The target is a bacterial cobalamin B12-binding domain-containing protein, with this sequence: MGKSLNRPIRVLVAKVGLDGHDRGAKVIATSLRDAGMEVIYTGLRQTPEMVVNAALQEDVDAIGISILSGAHMTVFPKLIEIMKQKNLTNVLITGGGIIPEADVLKLKSIGVAELFSPGTAMATIVDYIQTWVVEHRNF

The starting design is a minibinder of 79 residues: GDEEEAAFEAFLGQVFYKANQKLSPDEGEEMFIAFLEIADELSEEKDLKKFVKFLKKKGKKKQAKAFKKALKEVEKENQ

Modelled complex:
Amino acid sequence: MGKSLNRPIRVLVAKVGLDGHDRGAKVIATSLRDAGMEVIYTGLRQTPEMVVNAALQEDVDAIGISILSGAHMTVFPKLIEIMKQKNLTNVLITGGGIIPEADVLKLKSIGVAELFSPGTAMATIVDYIQTWVVEHRNF
Amino acid sequence: GDEEEAAFEAFLGQVFYKANQKLSPDEGEEMFIAFLEIADELSEEKDLKKFVKFLKKKGKKKQAKAFKKALKEVEKENQ
């Protein structure tokens, strides 16, 4: 177990691209809130720049992206590029979607911490975020 | 409903993935940004021909050709 936080973990949850329903994102947001996290949900059709700006404004610990799988190699590299430009460092970058394993490996090599497949248990996602944030933030 | 939206999103994801294989990273980004500009008008498979026309209107001829070809390929694979 890493260091404990003495404040709620803040998570930005974003749907980027043409994901036309947000029920999964709302379920994720509810589960994270039930675990004691503060969740900012940005709504549908976010651009990478909109996501980074919201993350800066809200001073988040983590960004969770629900993404159209065909756009993942556009969205995540652009997100990371903008984060570097704006000096937004030490923030968890994670997400989910149907993403080929080779692409998951490439995205992890550039700064995505973890990508979850559909059907991953919410407890697994919660535990991952808690562990990462405790280990990397609240210095 | 949710099943129709999920089916459309899966189909769209397949088309985007194939189209991006034929494009440079910058060309793929231009296609993605163009998609976001018209996304509110695209809710089912038949609307994707509208996206091809939109790409052509924006002067993105390579992206339009790649997307159109990918759309045809995915339609065949799913029949």

Much of the site lies on the target's loops. One runs from Gly17 to His21 and places the hydrophobic Leu18 beside the acidic Asp19, another carries Arg45, Gln46 and Thr47, and a third runs from Leu68 to Ala71. A helical stretch follows with His72, Thr74, Val75, Pro77 and Lys78, while Val16 comes from a strand and Asp103 from another helix. All the structures and binding effects described here are predicted by computation, and none has been measured.

## Candidate 1: Phe8Leu, Glu29Gln and Leu42His

Together, Phe8Leu, Glu29Gln and Leu42His are computed to be unfavorable against the starting design, which is the first incumbent, or best design so far. The edits sit in the binder's first helix, second helix and a loop, respectively. Neither design can be placed reliably on the target, so contacts cannot explain the result.

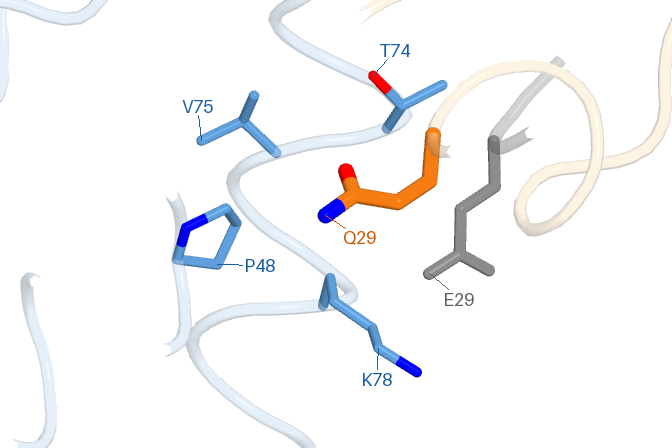
Glu29Gln, with the old side chain in gray, the new one in orange, and target residues Pro48, Thr74, Val75 and Lys78 in blue. Each close-up shows one of several predicted models, with close polar atoms joined by dashes; the text goes by what most predictions agree on, which may be fewer bonds.

## Candidate 2: Phe32Thr

Phe32Thr is also computed to be unfavorable, and the starting design stays. The edit trades an aromatic ring in the second helix for a small polar side chain, but the binding geometry is again too uncertain to interpret.

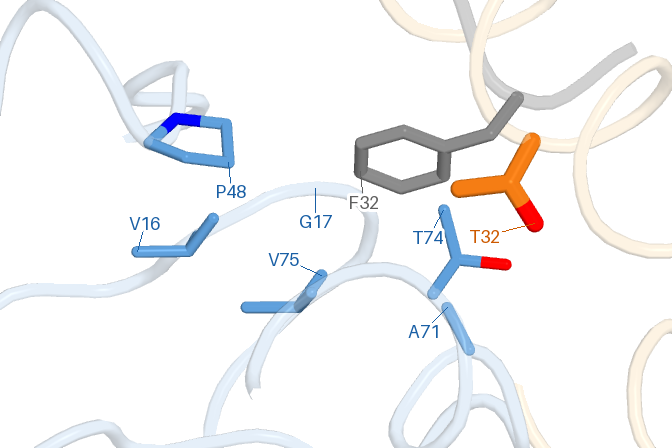
Phe32Thr, shown with target residues including Val16, Gly17, Ala71 and Val75.

## Candidate 3: Phe35Leu

Phe35Leu is computed to be strongly favorable, making this candidate the incumbent. The binder now takes a well-defined position, where Leu35, in the second helix, brushes the target's Leu18 and Leu68. Such light contact hardly explains so large a gain. One reading is that the rigid ring obstructed docking, while leucine keeps the position hydrophobic and takes less room.

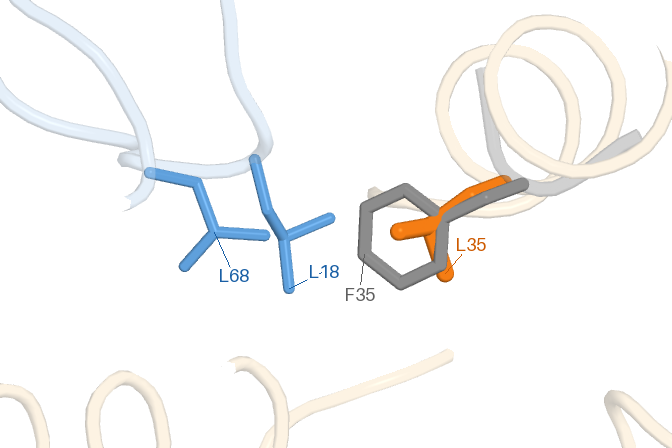
Phe35Leu with the target's Leu18 and Leu68.

## Candidate 4: Phe8Glu

The computed effect of Phe8Glu is unfavorable. In the incumbent's first helix, Phe8 grazes the target's Leu18, whereas glutamate finds no lasting partner. The binder's Phe16 picks up contact with the target's Gly70, but a charge is probably a poor replacement for a ring beside a hydrophobic residue.

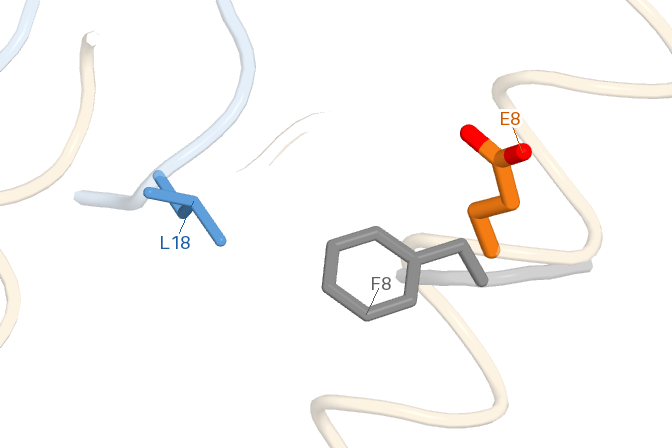
Phe8Glu with the target's Leu18.

## Candidate 5: Phe32Trp

Phe32Trp is computed to be highly unfavorable. The incumbent's Phe32 nestles against the target's Val16, Gly17, Ala71 and Val75, a largely nonpolar patch. With tryptophan the binder loses its defined placement, which suggests that the larger ring system does not fit.

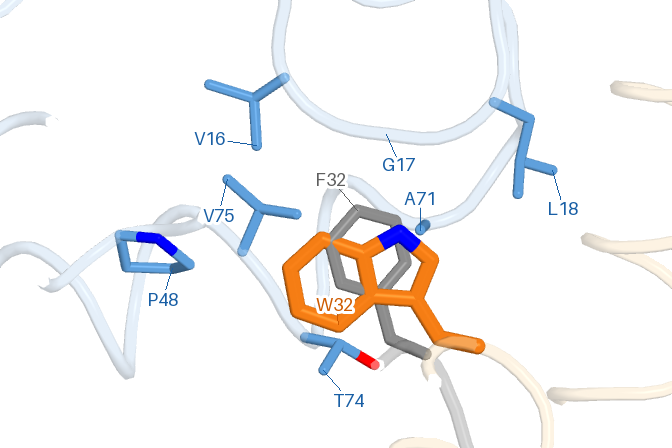
Phe32Trp amid target residues including Val16, Gly17, Ala71 and Val75.

## Candidate 6: Leu12Val, Phe32Gln and Leu36Phe

The combination of Leu12Val, Phe32Gln and Leu36Phe is computed to be strongly unfavorable. In the incumbent, Leu12 in the first helix rests on the target's Leu18 and Leu68, Phe32 covers its nonpolar patch, and Leu36 in the second helix meets the target's Gly17 and Arg45. The candidate yields no reliable complex. A polar group at position 32 is a plausible cause, though any of the edits could contribute.

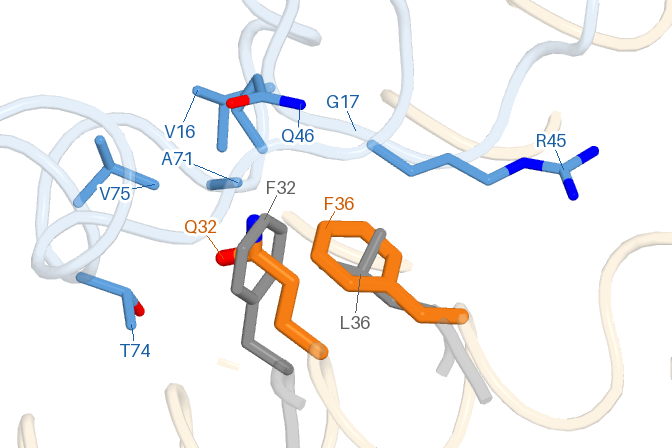
Phe32Gln and Leu36Phe, with target residues including Val16, Gly17, Arg45 and Val75.

## Candidate 7: Glu9Asn, Tyr17Asn and Ala39Asp

Glu9Asn, Tyr17Asn and Ala39Asp are jointly computed to be very unfavorable, and the binder's placement becomes uncertain. Before the edits, Glu9 in the first helix lies against the target's similarly charged Asp19. Tyr17, further along, contacts the target's Gly70 and His72 and hydrogen-bonds to Asp103, while Ala39 in the second helix fits against the target's Leu18 and Arg45. Losing the tyrosine or crowding the alanine's space may outweigh any relief from charge repulsion.

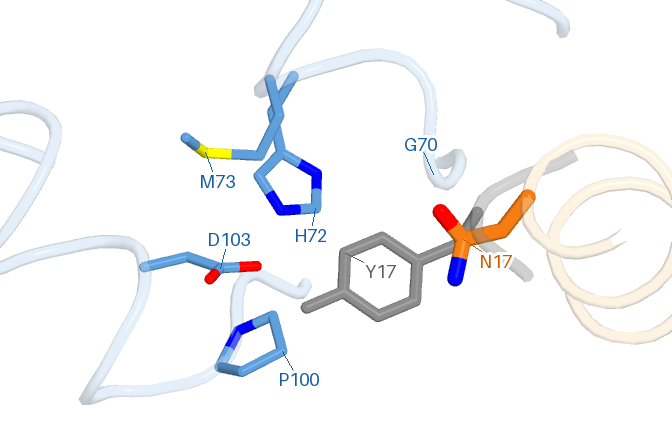
Tyr17Asn, with target residues including Gly70, His72 and Asp103.

## Candidate 8: Tyr17His

On its own, Tyr17His is computed to be unfavorable. Histidine only skims the target's Gly70, His72 and Asp103, and the hydrogen bond to Asp103 disappears. Tyrosine's length seems to matter, letting its ring lie on the surface while its hydroxyl reaches the acid.

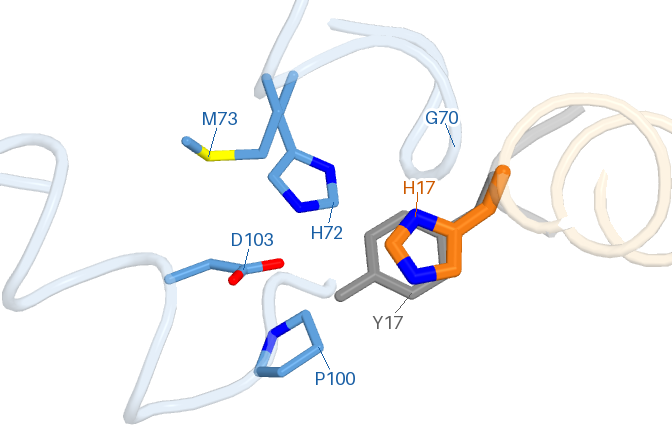
Tyr17His with the target's Gly70, His72, Met73, Pro100 and Asp103.

## Candidate 9: Glu9Ile, Phe16Leu and Glu29Val

Glu9Ile, Phe16Leu and Glu29Val are together computed to be strongly favorable, and all join Leu35 in the new incumbent. Ile9 lies against the target's Leu18 and Asp19 without the like-charge pairing that Glu9 brought. In the same helix, Leu16 meets the target's Leu68 and Gly70, where Phe16 met Ala71. Val29 gives up a salt bridge to the target's Lys78 but sits against both that lysine and Thr74.

Elsewhere, the binder's Asn20 gains a hydrogen bond to the target's Gly70 backbone. Its Leu12 loses the target's Leu68, and its Phe32 and Leu36 lose Gly17. Less repulsion and better nonpolar fit could explain the gain, but no single edit can take the credit.

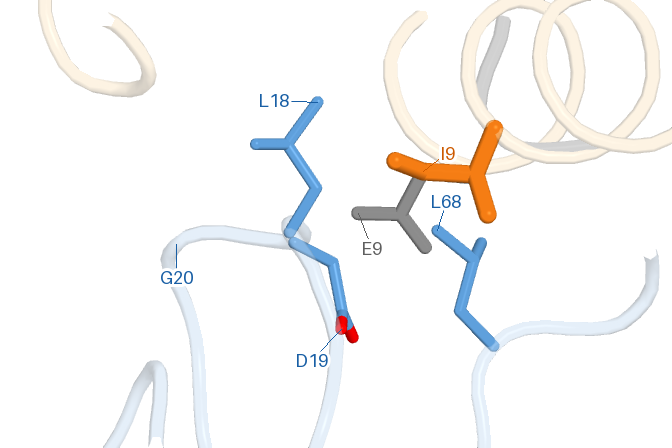
Glu9Ile with the target's Leu18, Asp19, Gly20 and Leu68.

## Candidate 10: Gly13Ser

Gly13Ser is computed to be roughly neutral, so the incumbent keeps glycine. Gly13, in the first helix, makes only glancing contact with the target's Ser69 and Gly70. Serine settles against Ser69 and hydrogen-bonds to its backbone. The new bond may simply repay the cost of taking polar groups out of water.

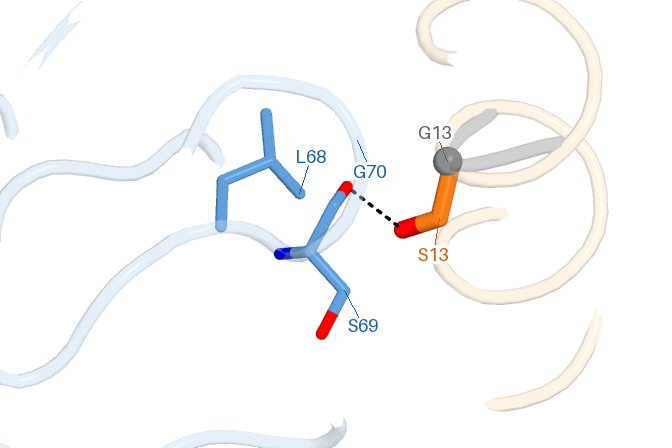
Gly13Ser with the target's Leu68, Ser69 and Gly70.

## Candidate 11: Leu35His

For Leu35His, the computed effect is strongly unfavorable. Both side chains contact the target's Leu18, but the interface shifts around them. The binder's Leu16 leaves the target's Leu68 and Gly70, and its Asp2 loses a salt bridge to Arg23, although its Phe32 and Leu36 regain Gly17. Since phenylalanine also fares poorly here, the position appears to prefer an aliphatic side chain to a ring.

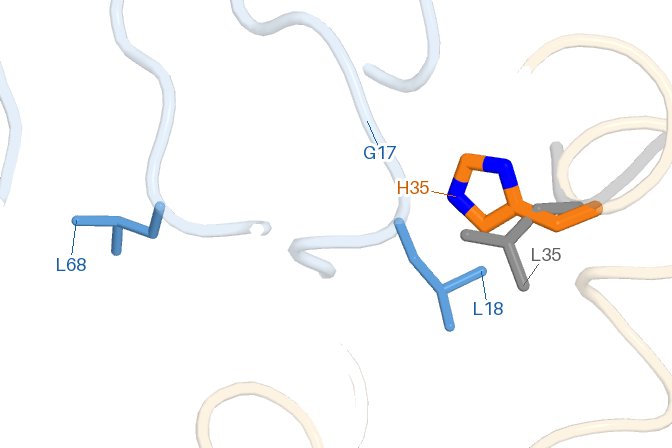
Leu35His with the target's Gly17, Leu18 and Leu68.

## Candidate 12: Leu36Gln

Leu36Gln is computed to be unfavorable by a wide margin. Leu36 rests against the target's Arg45 and Thr47, while glutamine keeps Arg45 and hydrogen-bonds to the backbone of Gln46. The binder's Asp26 also gains a salt bridge to the target's Lys78, but its Ile9 loses Leu18. The added polar interactions apparently cannot make up for the lost hydrophobic packing.

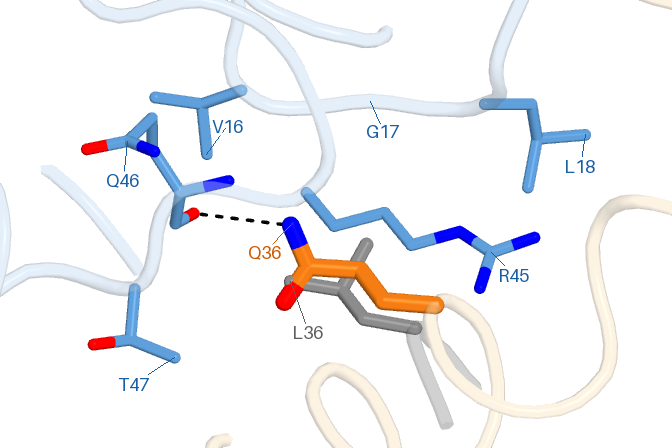
Leu36Gln, with target residues including Arg45, Gln46 and Thr47.

## Candidate 13: Phe8Trp, Asp26Leu and Leu36Arg

As a set, Phe8Trp, Asp26Leu and Leu36Arg are computed to be highly unfavorable, and no dependable binding geometry emerges. The incumbent's Phe8 lightly touches the target's Leu18, and its Asp26, in the second helix, just reaches Lys78. Leu36 sits more firmly on the target's Arg45 and Thr47. Putting an arginine beside Arg45 could cause repulsion, but this candidate does not isolate that effect.

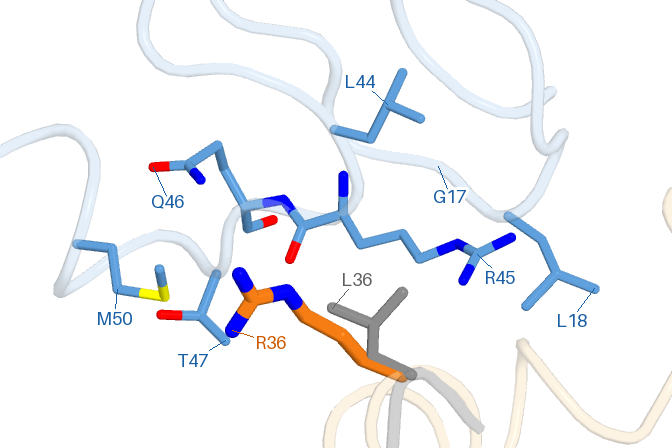
Leu36Arg laid onto the incumbent's pose, with target residues including Arg45, Gln46 and Thr47.

## Candidate 14: Pro25Leu

Pro25Leu is computed to be favorable and is carried into the new incumbent. Early in the second helix, proline scarcely reaches the target's Thr74, whereas leucine lies across Thr74, Pro77 and Lys78. The neighboring binder residue, Asp26, forms a salt bridge with that lysine.

In exchange, the binder's Glu5 loses a hydrogen bond to the target's Gly20 backbone, its Ile9 leaves Asp19, and its Leu36 leaves Thr47. Fuller coverage of the target's helix seems to be worth those losses.

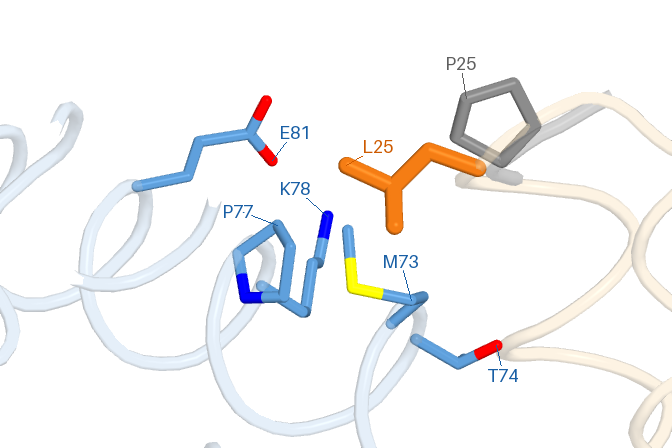
Pro25Leu with the target's Met73, Thr74, Pro77, Lys78 and Glu81.

## Candidate 15: Leu25Asn, Phe32Lys and Ile33Thr

Combining Leu25Asn, Phe32Lys and Ile33Thr is computed to be strongly unfavorable. In the incumbent, Leu25 covers the target's helix, Phe32 sits on the target's Val16, Ala71 and Val75, and Ile33 brushes Thr47. With all of these second-helix positions made polar, the binder has no clear placement. Burying a lysine in the nonpolar patch is probably costly, though its share cannot be separated out.

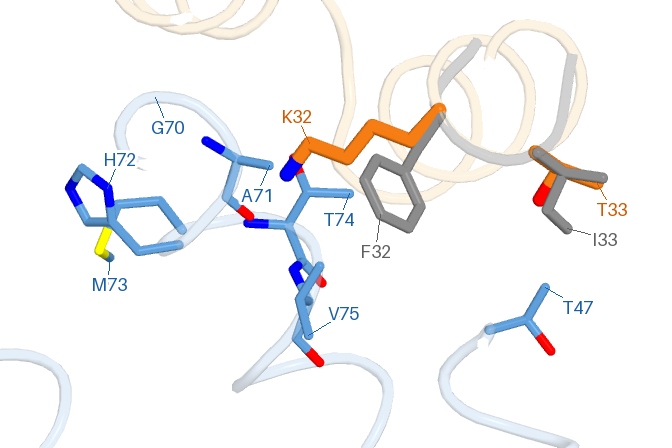
Phe32Lys and Ile33Thr laid onto the incumbent's pose, with target residues including Thr47, Ala71 and Val75.

## Candidate 16: Leu36Val

The computed effect of Leu36Val is unfavorable. Leucine lies against the target's Arg45, while valine only grazes Arg45 and Leu18. The binder's Glu5 and Ile9 pick up contact with the target's Asp19, and Glu5 recovers its bond to Gly20, without offsetting the change. Valine is likely too short, and its branching near the backbone also suits a helix less well.

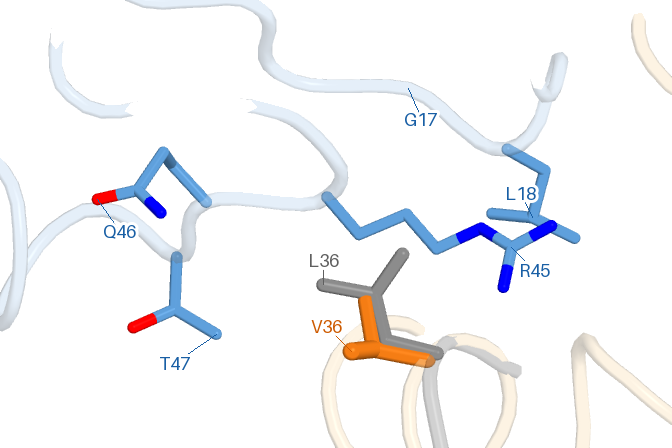
Leu36Val with the target's Gly17, Leu18, Arg45, Gln46 and Thr47.

## Candidate 17: Phe32Met

Phe32Met is computed to be very unfavorable, so the incumbent stands. Methionine keeps contact with the target's Val75 and reaches Pro48, but loses Val16 and Ala71. Being hydrophobic is apparently not enough here. Taken with the other replacements, this suggests that the patch suits the particular size and flat shape of a phenyl ring.

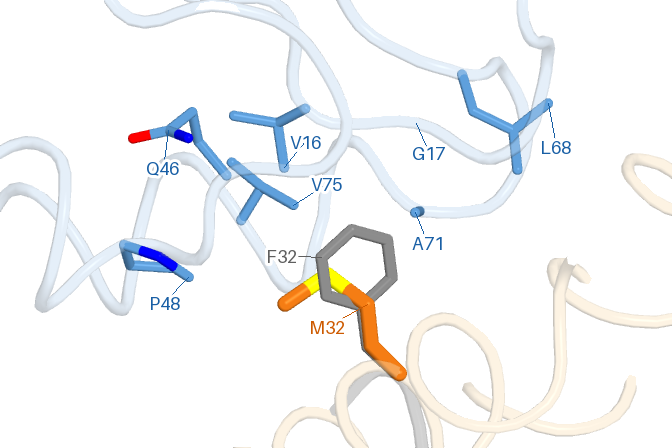
Phe32Met, with target residues including Val16, Pro48, Ala71 and Val75.

## The resulting design

Candidate 14 ranks best overall and is computed to be far more favorable than the start. It carries Glu9Ile, Phe16Leu, Pro25Leu, Glu29Val and Phe35Leu.

Its sequence is: GDEEEAAFIAFLGQVLYKANQKLSLDEGVEMFIALLEIADELSEEKDLKKFVKFLKKKGKKKQAKAFKKALKEVEKENQ

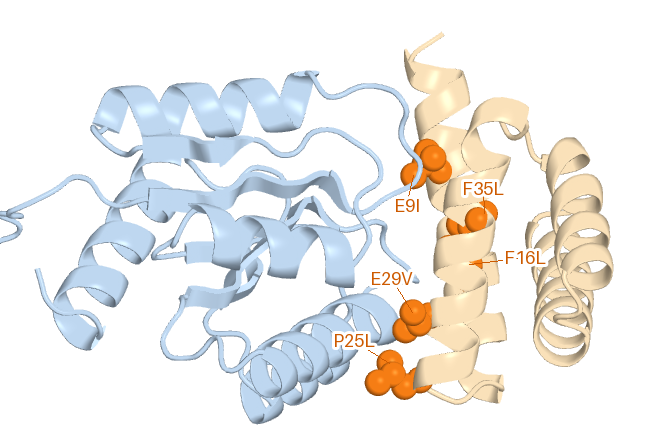
The whole final complex, with the target in pale blue, the binder in pale orange, and side chains that differ from the start as orange spheres.

## What this target wants from a binder

The predictions favor two helices presenting a closely fitted hydrophobic face. The binder's Phe8, Ile9, Leu12, Leu35 and Ala39 gather around the target's Leu18, and its Leu16 covers Leu68 and Gly70. Single edits give the clearest preferences: phenylalanine at 32 for the target's Val16, Ala71 and Val75, leucine at 35 beside Leu18, leucine at 36 against Arg45, and leucine at 25 across Thr74, Pro77 and Lys78. The binder's Ile9, Leu16 and Val29 are supported only as a group.

Among the polar contacts, the predictions favor tyrosine at 17, which reaches the target's Asp103. The modelled interface also has hydrogen bonds from the binder's Asn20 to the target's Gly70 and Thr74, and salt bridges from its Asp26 and Asp40 to the target's Lys78 and Arg45, respectively, though no candidate tests these alone.

The predictions argue against a ring at 35, a larger, more flexible or polar side chain at 32, a shorter or polar one at 36, and an acid at 8. An acid facing the target's Asp19 may also be worth avoiding. An added hydrogen bond brings no computed gain by itself at 13, and at 36 it is a poor trade for a well-fitted leucine.